# A nanobody against bacterial quercetin 2,3-dioxygenase

The nanobody covers a patch of strands and loops on a bacterial quercetin 2,3-dioxygenase, where aromatic rings and prolines lie among polar and charged side chains. All structures and binding outcomes here are computed predictions, not assay results.

Target sequence: MDHGRRAPGRRRPHGGALTVAVRVVRARERYHHQTSWLSTYWHFSFDHYHDPANVAFGPLRVFNDDTVAPGTGFPPHSHADMEIVSYVLSGTLEHRDSAGHRGRIGPGELQLMSAGTGITHAESNPSATEPVHFLQVWILPRHRGRPSRWEQRALARADRAGRLLPVVGGAGAGTLAIDQDATLFLGALDPGERVGHPLDPARRAYLFVIEGGVRLDGDELLAGDQARIDGVHGLELTSTQGTELLLLDLP

Starting binder: QVQLQESGGGLVQPGGSLRLSCAASGFTFRNSDMSWVRQAPGEGREWVSVINGDGNNKYYVDSVKGRFTIARDNVKNTLYLLMDSLKSDDTAVYYCAKQVGMGRVDGDYYWGQGTQVTVSS

In silico complex, binder last:
């Protein structure tokens, strides 16, 4: 079975021992693009950055770490057949679109846009004085041609304290509903706290450290580091300092 | 090889109407978002309206909603902006623009030469 950009050659012990096929990408290894109004890190090929060895991880196509100057933003542009999640770390992000949706999200808040048959939107920083820092994730939908949808949700830090909180996933259970067999988790861990995540070895996991640091199988990942994981039965994460993180469980 | 040519600007009284056109060539027109962008003297560029390839999704900046209509003719490869109920604040050079790539980064557009719209009594 071909899993696309899987990194071959990771040795796995035979039998019941835990096996981790982990590819770490360090913060400094990310493609960085800077203009007068935007500082952004592209974790996969995007726009003018093309690396045929770094185009996707399963249905995960885009993971951008963006900082947008006050009073600026992205001009209106279109998407179709894409699930787009925005998560604000600091500042305020404003969305306006062709279907009449308007919304602002601030720190700890998420937005899901299911582009479906098509949507044209602008994204901007409405503050005259403060930058906005946010993550934007694009995931291929399971189905093409569904009606477009837009939804947002506010979370408190306490909601994700000491655990991996599902925030995007299947319908119900307080998640934003995504048209893909995928779950996005957020976590806030104090130093020394541990969390586990069971994972079917046929699935993939994508870990991003927003702030602080975690240990995964002897590797320490710090703010801006990511891990792309497949072929394992589960993950154990130990916070090495006060940590904010994002985990995707992908097919 | 992308070419965009605007026409239809001019002088008009407040409350009047104009229809802008943009002839497009050098790319597959029906596959591209198309934009009208305006710039008044001494000001930055403002994205007035955007239409997707099929023409079924249209975006307008708040100041023109209900007054301006964007349209496209994919047989003639032509973009239009119908401007009604014009105000002095609509005075600007209007540009036709075509997005390059994913289009999230300023400067990723091809631009026409622009057409002047002047609204004055």
């Amino acid at each position: 079975m071909d899993h696309g950009r899987r990194a071959p050659g990771r040795r796995r012990p035979h039998g019941g021992a835990l096996t981790v096929a982990v590819r770490v990408v360090r913060a400094r290894e990310r493609y960085h693009h800077q203009t007068s109004w935007l500082s952004t890190y592209w974790h996969f090929s995007f726009d003018h950055y093309h690396d045929p060895a770094n185009v996707a991880f399963g249905p995960l196509r885009v993971f951008n770490d963006d900082t947008v100057a006050p009073g600026t933003g992205f001009p209106p542009h279109s998407h179709a057949d894409m699930e787009i999640v925005s998560y604000v770390l600091s500042g305020t992000l404003e969305h306006r679109d062709s279907a009449g949706h308007r919304g602002r999200i601030g720190p700890g808040e998420l937005q899901l846009m299911s582009a479906g048959t098509g949507i044209t939107h602008a994204e901007s920083n409405p503050s005259a004085t403060e930058p906005v820092h946010f993550l934007q994730v694009w995931i291929l939908p399971r189905h093409r041609g569904r009606p477009s949808r837009w939804e947002q949700r506010a979370l408190a830090r306490a909601d994700r304290a000491g655990r991996l909180l599902p925030v995007v996933g299947g319908a119900g259970a307080g998640t934003l509903a995504i048209d893909q067999d995928a779950t996005l988790f957020l976590g806030a861990l104090d130093p020394g706290e541990r969390v586990g995540h069971p994972l079917d070895p046929a699935r993939r996991a994508y870990l991003f450290v927003i702030e602080g640091g975690v240990r995964l199988d002897g590797d320490e990942l710090l703010a801006g580091d990511q891990a792309r994981i497949d072929g394992v039965h589960g993950l154990e994460l130990t916070s090495t300092q006060g940590t904010e993180l994002l985990l995707l469980d992908l097919p | 090889q992308v070419q965009l040519q605007e026409s239809g600007g001019g002088l008009v009284q407040p409350g009047g109407s104009l229809r802008l056109s943009c002839a497009a060539s050098g790319f597959t027109f029906r596959n591209s978002d198309m934009s009208w962008v305006r710039q008044a003297p001494g000001e930055g560029r403002e994205w007035v309206s955007v239409i997707n390839g099929d023409g079924n999704n249209k975006y307008y900046v708040d100041s023109v909603k209900g007054r301006f209509t964007i349209a496209r003719d994919n047989v003639k490869n032509t973009l239009y902006l119908l401007m009604d109920s014009l105000k002095s604040d609509d005075t600007a050079v209007y540009y036709c623009a075509k997005q390059v790539g994913m289009g999230r980064v300023d400067g990723d557009y091809y631009w026409g030469q622009g057409t002047q719209v002047t609204v004055s009594s």

Numbering runs sequentially along each chain and follows no antibody scheme. Each candidate makes replacements in the parent, the best binder so far, and is compared with it.

## CDR3 and the target's aromatic patch

The first candidate is V105T/D106F. Binder Val105 rests against target His33 and Trp42, while binder Asp106 only grazes target Trp37. If these replacements are made, predicted binding is comparable, so the parent stays. Thr105 hydrogen-bonds to target Asp47, but Phe106 makes only glancing contacts, and binder residues 102, 104 and 105 lose packing. The gains and losses may cancel.

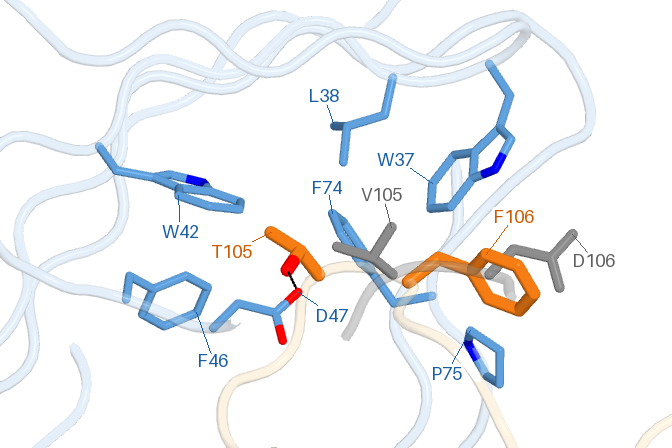
V105T/D106F near target Trp37, Trp42, Asp47 and Phe74, with old side chains gray, new ones orange and target residues blue. Each close-up shows one of several predicted models, with close polar atoms joined by dashes; the discussion ignores those that don't recur across predictions.

Next is D33E/R104M. Asp33, in CDR1, hydrogen-bonds to the backbone and side chain of target Ser78. Binder Arg104 lies against target Phe46, Phe74 and His77, with a salt bridge to Asp66 and a hydrogen bond to Gln136. In the model, this pair probably impairs binding, and it is dropped. Glu33 keeps the Ser78 bonds, and Met104 contacts target Phe46, His77 and Trp138. Losing arginine's polar links or lengthening residue 33 could be responsible.

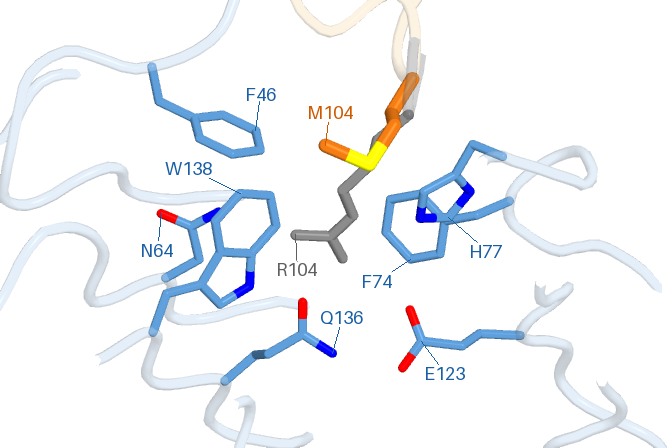
R104M among target Phe46, Phe74, His77, Gln136 and Trp138.

## CDR2 beside target Thr120

In N57T/G107E, the original Asn57 of CDR2 hydrogen-bonds to target Ser98 and the Gly118 backbone, while binder Gly107 has no lasting partner. The predicted interaction with the target benefits, and this candidate becomes the parent. Thr57 fits against target Gly118 and Ile119 and hydrogen-bonds to Thr120, and neighboring binder Asn56 gains a bond to the target's Thr117 backbone. Glu107 merely brushes target His33 and Thr35. Threonine's methyl and hydroxyl plausibly suit this mixed surface, though neither replacement is tested alone.

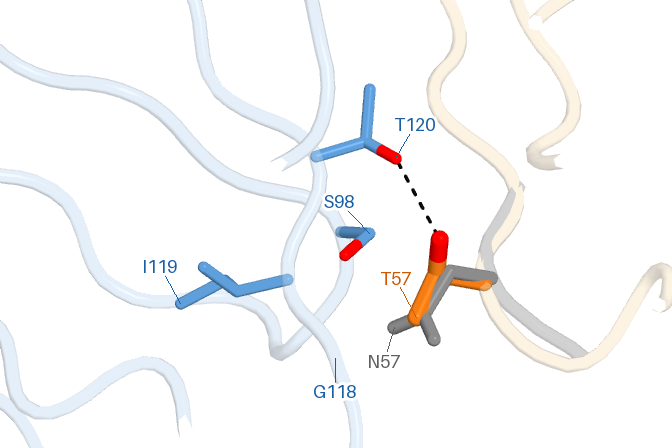
N57T beside target Ser98, Gly118, Ile119 and Thr120.

## CDR1 and CDR3 around target His77 and Ser78

D33A/G101A replaces binder Asp33, bonded to target Ser78, and binder Gly101, which skims target Asp47. Relative to the parent, it greatly weakens the predicted association and is discarded. No reliable pose emerges, so new contacts cannot be assigned. Alanine's side chain cannot hydrogen-bond to Ser78, and losing glycine may also restrict CDR3.

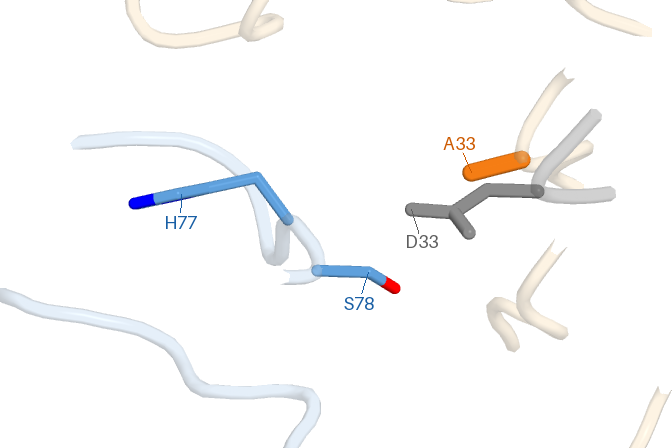
D33A beside target His77 and Ser78.

R104Y/D106F alters CDR3, where Arg104 now touches target Phe46 and Phe74 and pairs with Asp66, and binder Asp106 just reaches target Pro75. Here's what it does to this binder: it raises predicted affinity, making a new parent. Tyr104 lies against target Phe46, Asp47 and Trp138, and its backbone hydrogen-bonds to Asp47. Phe106 covers target Phe74, Pro75 and His77, and binder Asp108 no longer sits near the like charge of target Asp47. Aromatic packing apparently outweighs the lost salt bridge. Phe106 made little contact in the first candidate, so its fit may depend on its neighbors.

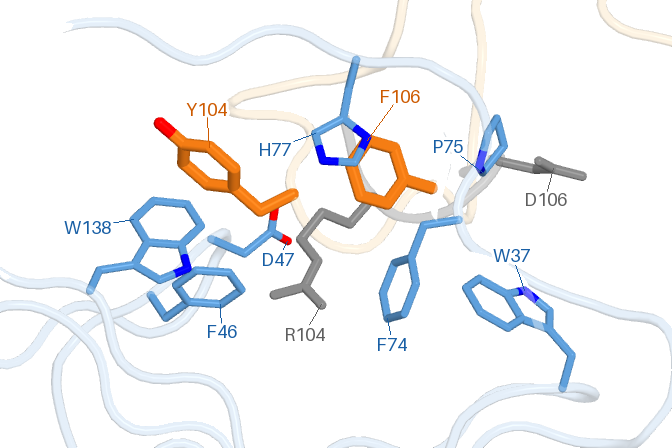
R104Y/D106F among target Phe46, Asp47, Phe74, Pro75, His77 and Trp138.

D33E/M102F lengthens the binder's partner for target Ser78 and replaces binder Met102, now only lightly touching target Asp47. If both are made, binding is expected to be far poorer, and the parent stands. Glu33 keeps the Ser78 bonds and Phe102 meets target Phe46, Asp47 and Trp138, but the binder shifts, and CDR2 loses its hydrogen bonds to target Thr117 and Thr120. The bigger side chains may gain local contacts at the expense of overall fit.

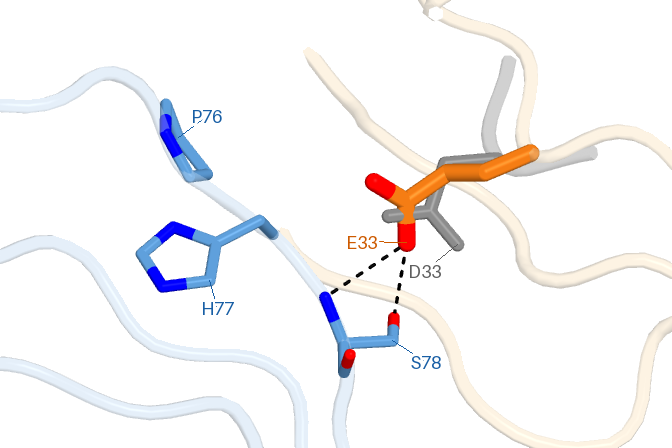
D33E beside target Pro76, His77 and Ser78.

## CDR2 and the flanks of CDR3

D33E/Y59F pairs the same extension at target Ser78 with removal of the hydroxyl from binder Tyr59, which lies across target Pro76, Arg96, Asp97, Thr120 and Ala122. It probably impairs modelled binding severely, and is not kept. Phe59 preserves those contacts and Glu33 still bonds to Ser78, yet binder Asn56 and Thr57 lose their hold on target Thr117 and Gly118, respectively. Every candidate containing D33E fares worse, suggesting that glutamate is too long, although it is never isolated.

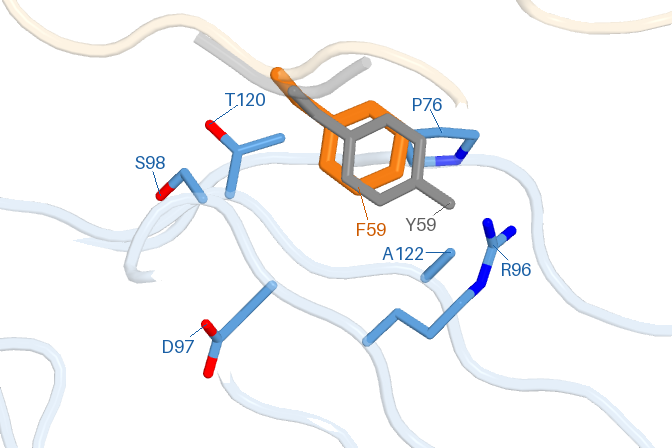
Y59F against target Pro76, Arg96, Asp97, Thr120 and Ala122.

K58L/E107H replaces binder Lys58, which grazes target Ser98, and binder Glu107, which now rests on target Thr35. The computed interaction suffers, and the parent is retained. Leu58 remains peripheral, His107 finds no stable contact, and binder Tyr104 loses its backbone bond to target Asp47. Glutamate may help hold CDR3 in place.

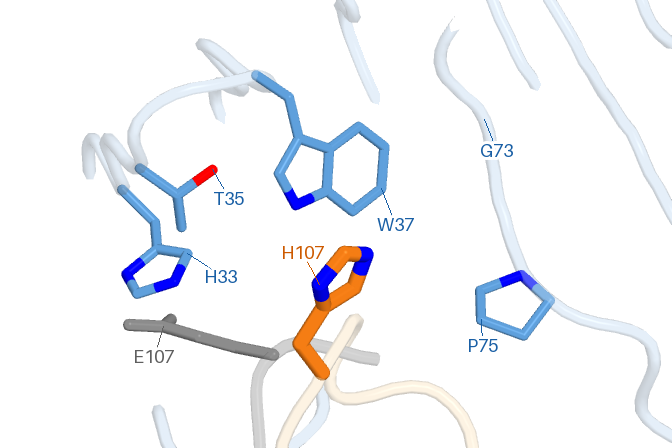
E107H near target His33, Thr35 and Trp37.

Y59D/M102R puts charges in place of binder Tyr59, spread between target Pro76 and Asp97, and binder Met102, at the edge of target Asp47. Relative to the parent, the predicted association is much weaker, and the candidate is set aside. Its pose is too uncertain to interpret. Trading a broad ring for a short acid near target Asp97 is a plausible cause, though Arg102 may contribute.

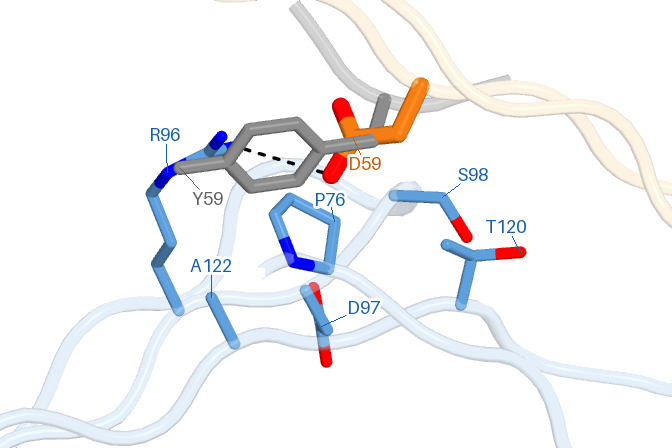
Y59D near target Pro76, Arg96, Asp97 and Thr120.

## CDR3 at target Phe74 and Pro75

D33T/F106M changes binder Asp33, on target Ser78, and binder Phe106, on target Phe74, Pro75 and His77. Here's the effect: predicted affinity falls sharply, so neither is carried forward. Thr33 bonds to the Ser78 side chain but not its backbone, Met106 has no steady partner, and the pose moves. Both sites seem to lose their grip.

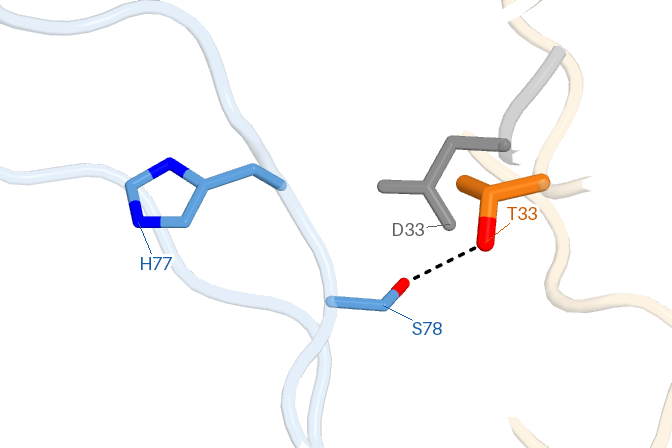
D33T beside target His77 and Ser78.

K58S/F106H replaces that same phenyl ring along with binder Lys58, at the fringe of target Ser98. With these replacements, binding is expected to be poorer, and the parent remains. Ser58 touches the target only faintly, His106 makes no lasting contact, and binder Tyr104 loses its packing with target Trp138 and its bond to Asp47. The smaller, more polar ring is probably a poor substitute for phenylalanine here.

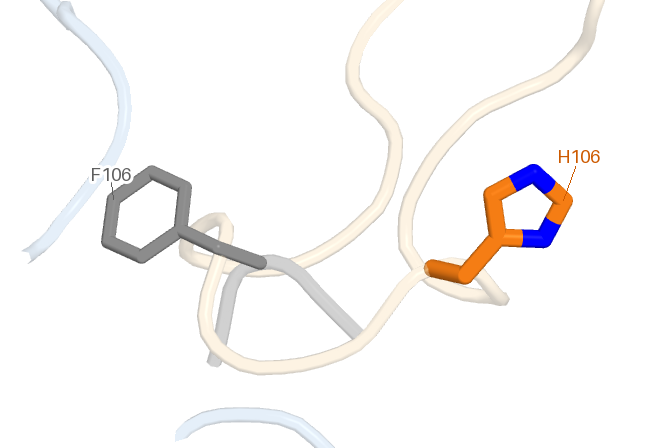
F106H with the old binder laid onto the new pose, and no target residue close enough to draw.

## The loop edges at target His33 and Thr117

In M102E/V105T, the outgoing binder Met102 brushes target Asp47, and binder Val105 sits against target His33, Trp42 and Asp47. The predicted interaction benefits, and this candidate becomes the parent. Glu102 has no stable target contact, while Thr105 keeps the His33 and Trp42 packing and hydrogen-bonds to Asp47. A valine-shaped residue with a hydroxyl seems apt, but V105T brought no net gain in the first candidate, so the remodelled loop or Glu102 may matter too.

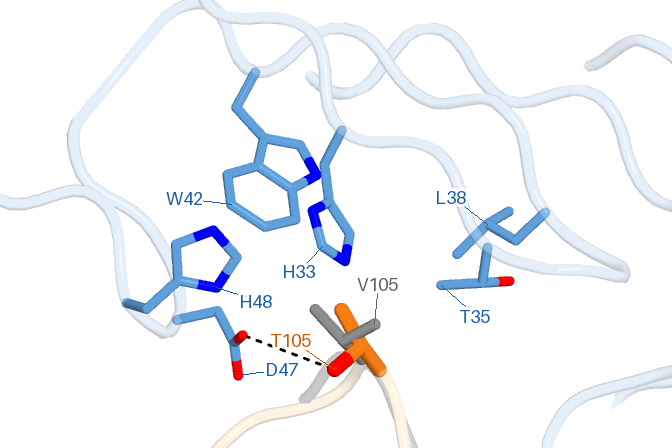
V105T among target His33, Trp42 and Asp47.

N56Y/E107T replaces binder Asn56, bonded to the target's Thr117 backbone, and binder Glu107, which now bonds to target His33 and touches Thr35. The modelled interaction suffers greatly, leaving the parent in place. Tyr56 only skims Thr117, and Thr107 keeps Thr35 but loses the His33 bond. Binder Tyr104 and Thr105 also lose contacts, suggesting that the original polar residues help seat the loops.

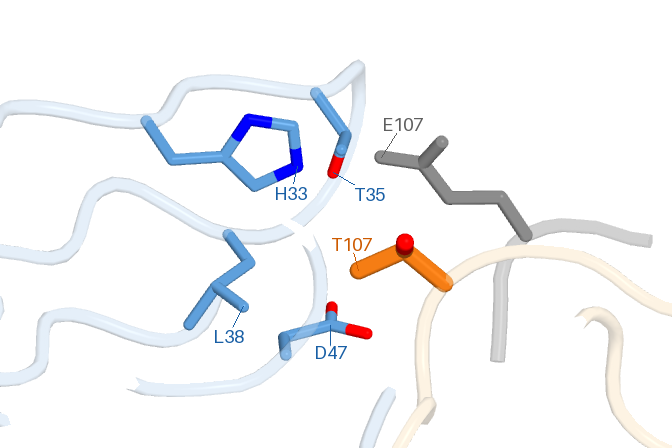
E107T near target His33, Thr35, Leu38 and Asp47.

T57I/K58S alters binder Thr57, which touches target Gly118 and Ile119 and bonds to Thr120, and binder Lys58, lightly contacting target Ser98. Relative to the parent, it greatly weakens the predicted association and is dropped. Ile57 keeps the packing but cannot make the Thr120 bond, Ser58 stays marginal, and binder Asn56 loses its bond to target Thr117. The missing hydroxyl is a likely cause, though every candidate replacing Lys58 also fares worse.

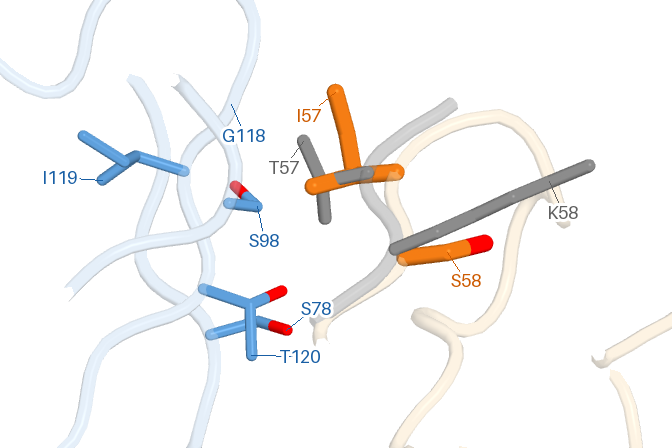
T57I/K58S beside target Ser98, Gly118, Ile119 and Thr120.

## The whole interface

The best design carries N57T/M102E/R104Y/V105T/D106F/G107E. It is predicted to bind far better than the starting binder, through a confidently modelled interface.

Final binder: QVQLQESGGGLVQPGGSLRLSCAASGFTFRNSDMSWVRQAPGEGREWVSVINGDGNTKYYVDSVKGRFTIARDNVKNTLYLLMDSLKSDDTAVYYCAKQVGEGYTFEDYYWGQGTQVTVSS

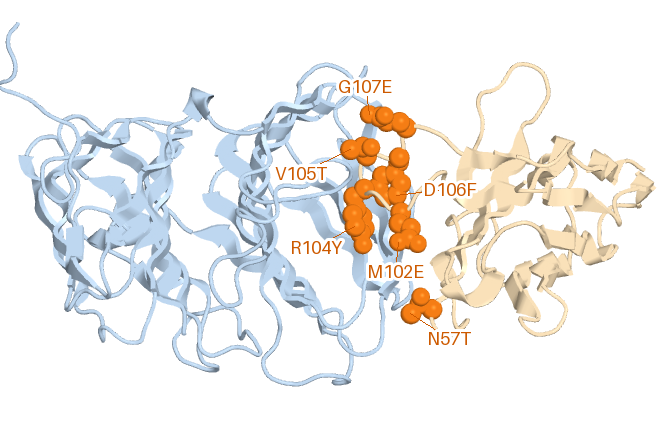
The final complex, with the target pale blue, the binder pale orange and side chains that differ from the start as orange spheres.

The predictions favor aromatic packing framed by well-placed hydrogen bonds. On the binder, that means Tyr104 against target Phe46 and Trp138, Phe106 over target Phe74 and Pro75, and a ring at position 59 across target Pro76. The favored polar residues are Asp33 for target Ser78, Asn56 for target Thr117, Thr57 for target Thr120, Thr105 for target Asp47 and Glu107 for target His33. Binder Trp47 and Val50 also contact target Pro76, and binder Asp62 pairs with target Arg102, but these positions are untested.

Because the replacements come in pairs, single-position preferences remain inferences. The predictions argue against changing binder Asp33, adding bulk at 56 or 102, removing the hydroxyl at 57, placing an acid at 59, or giving up Phe106 or Glu107.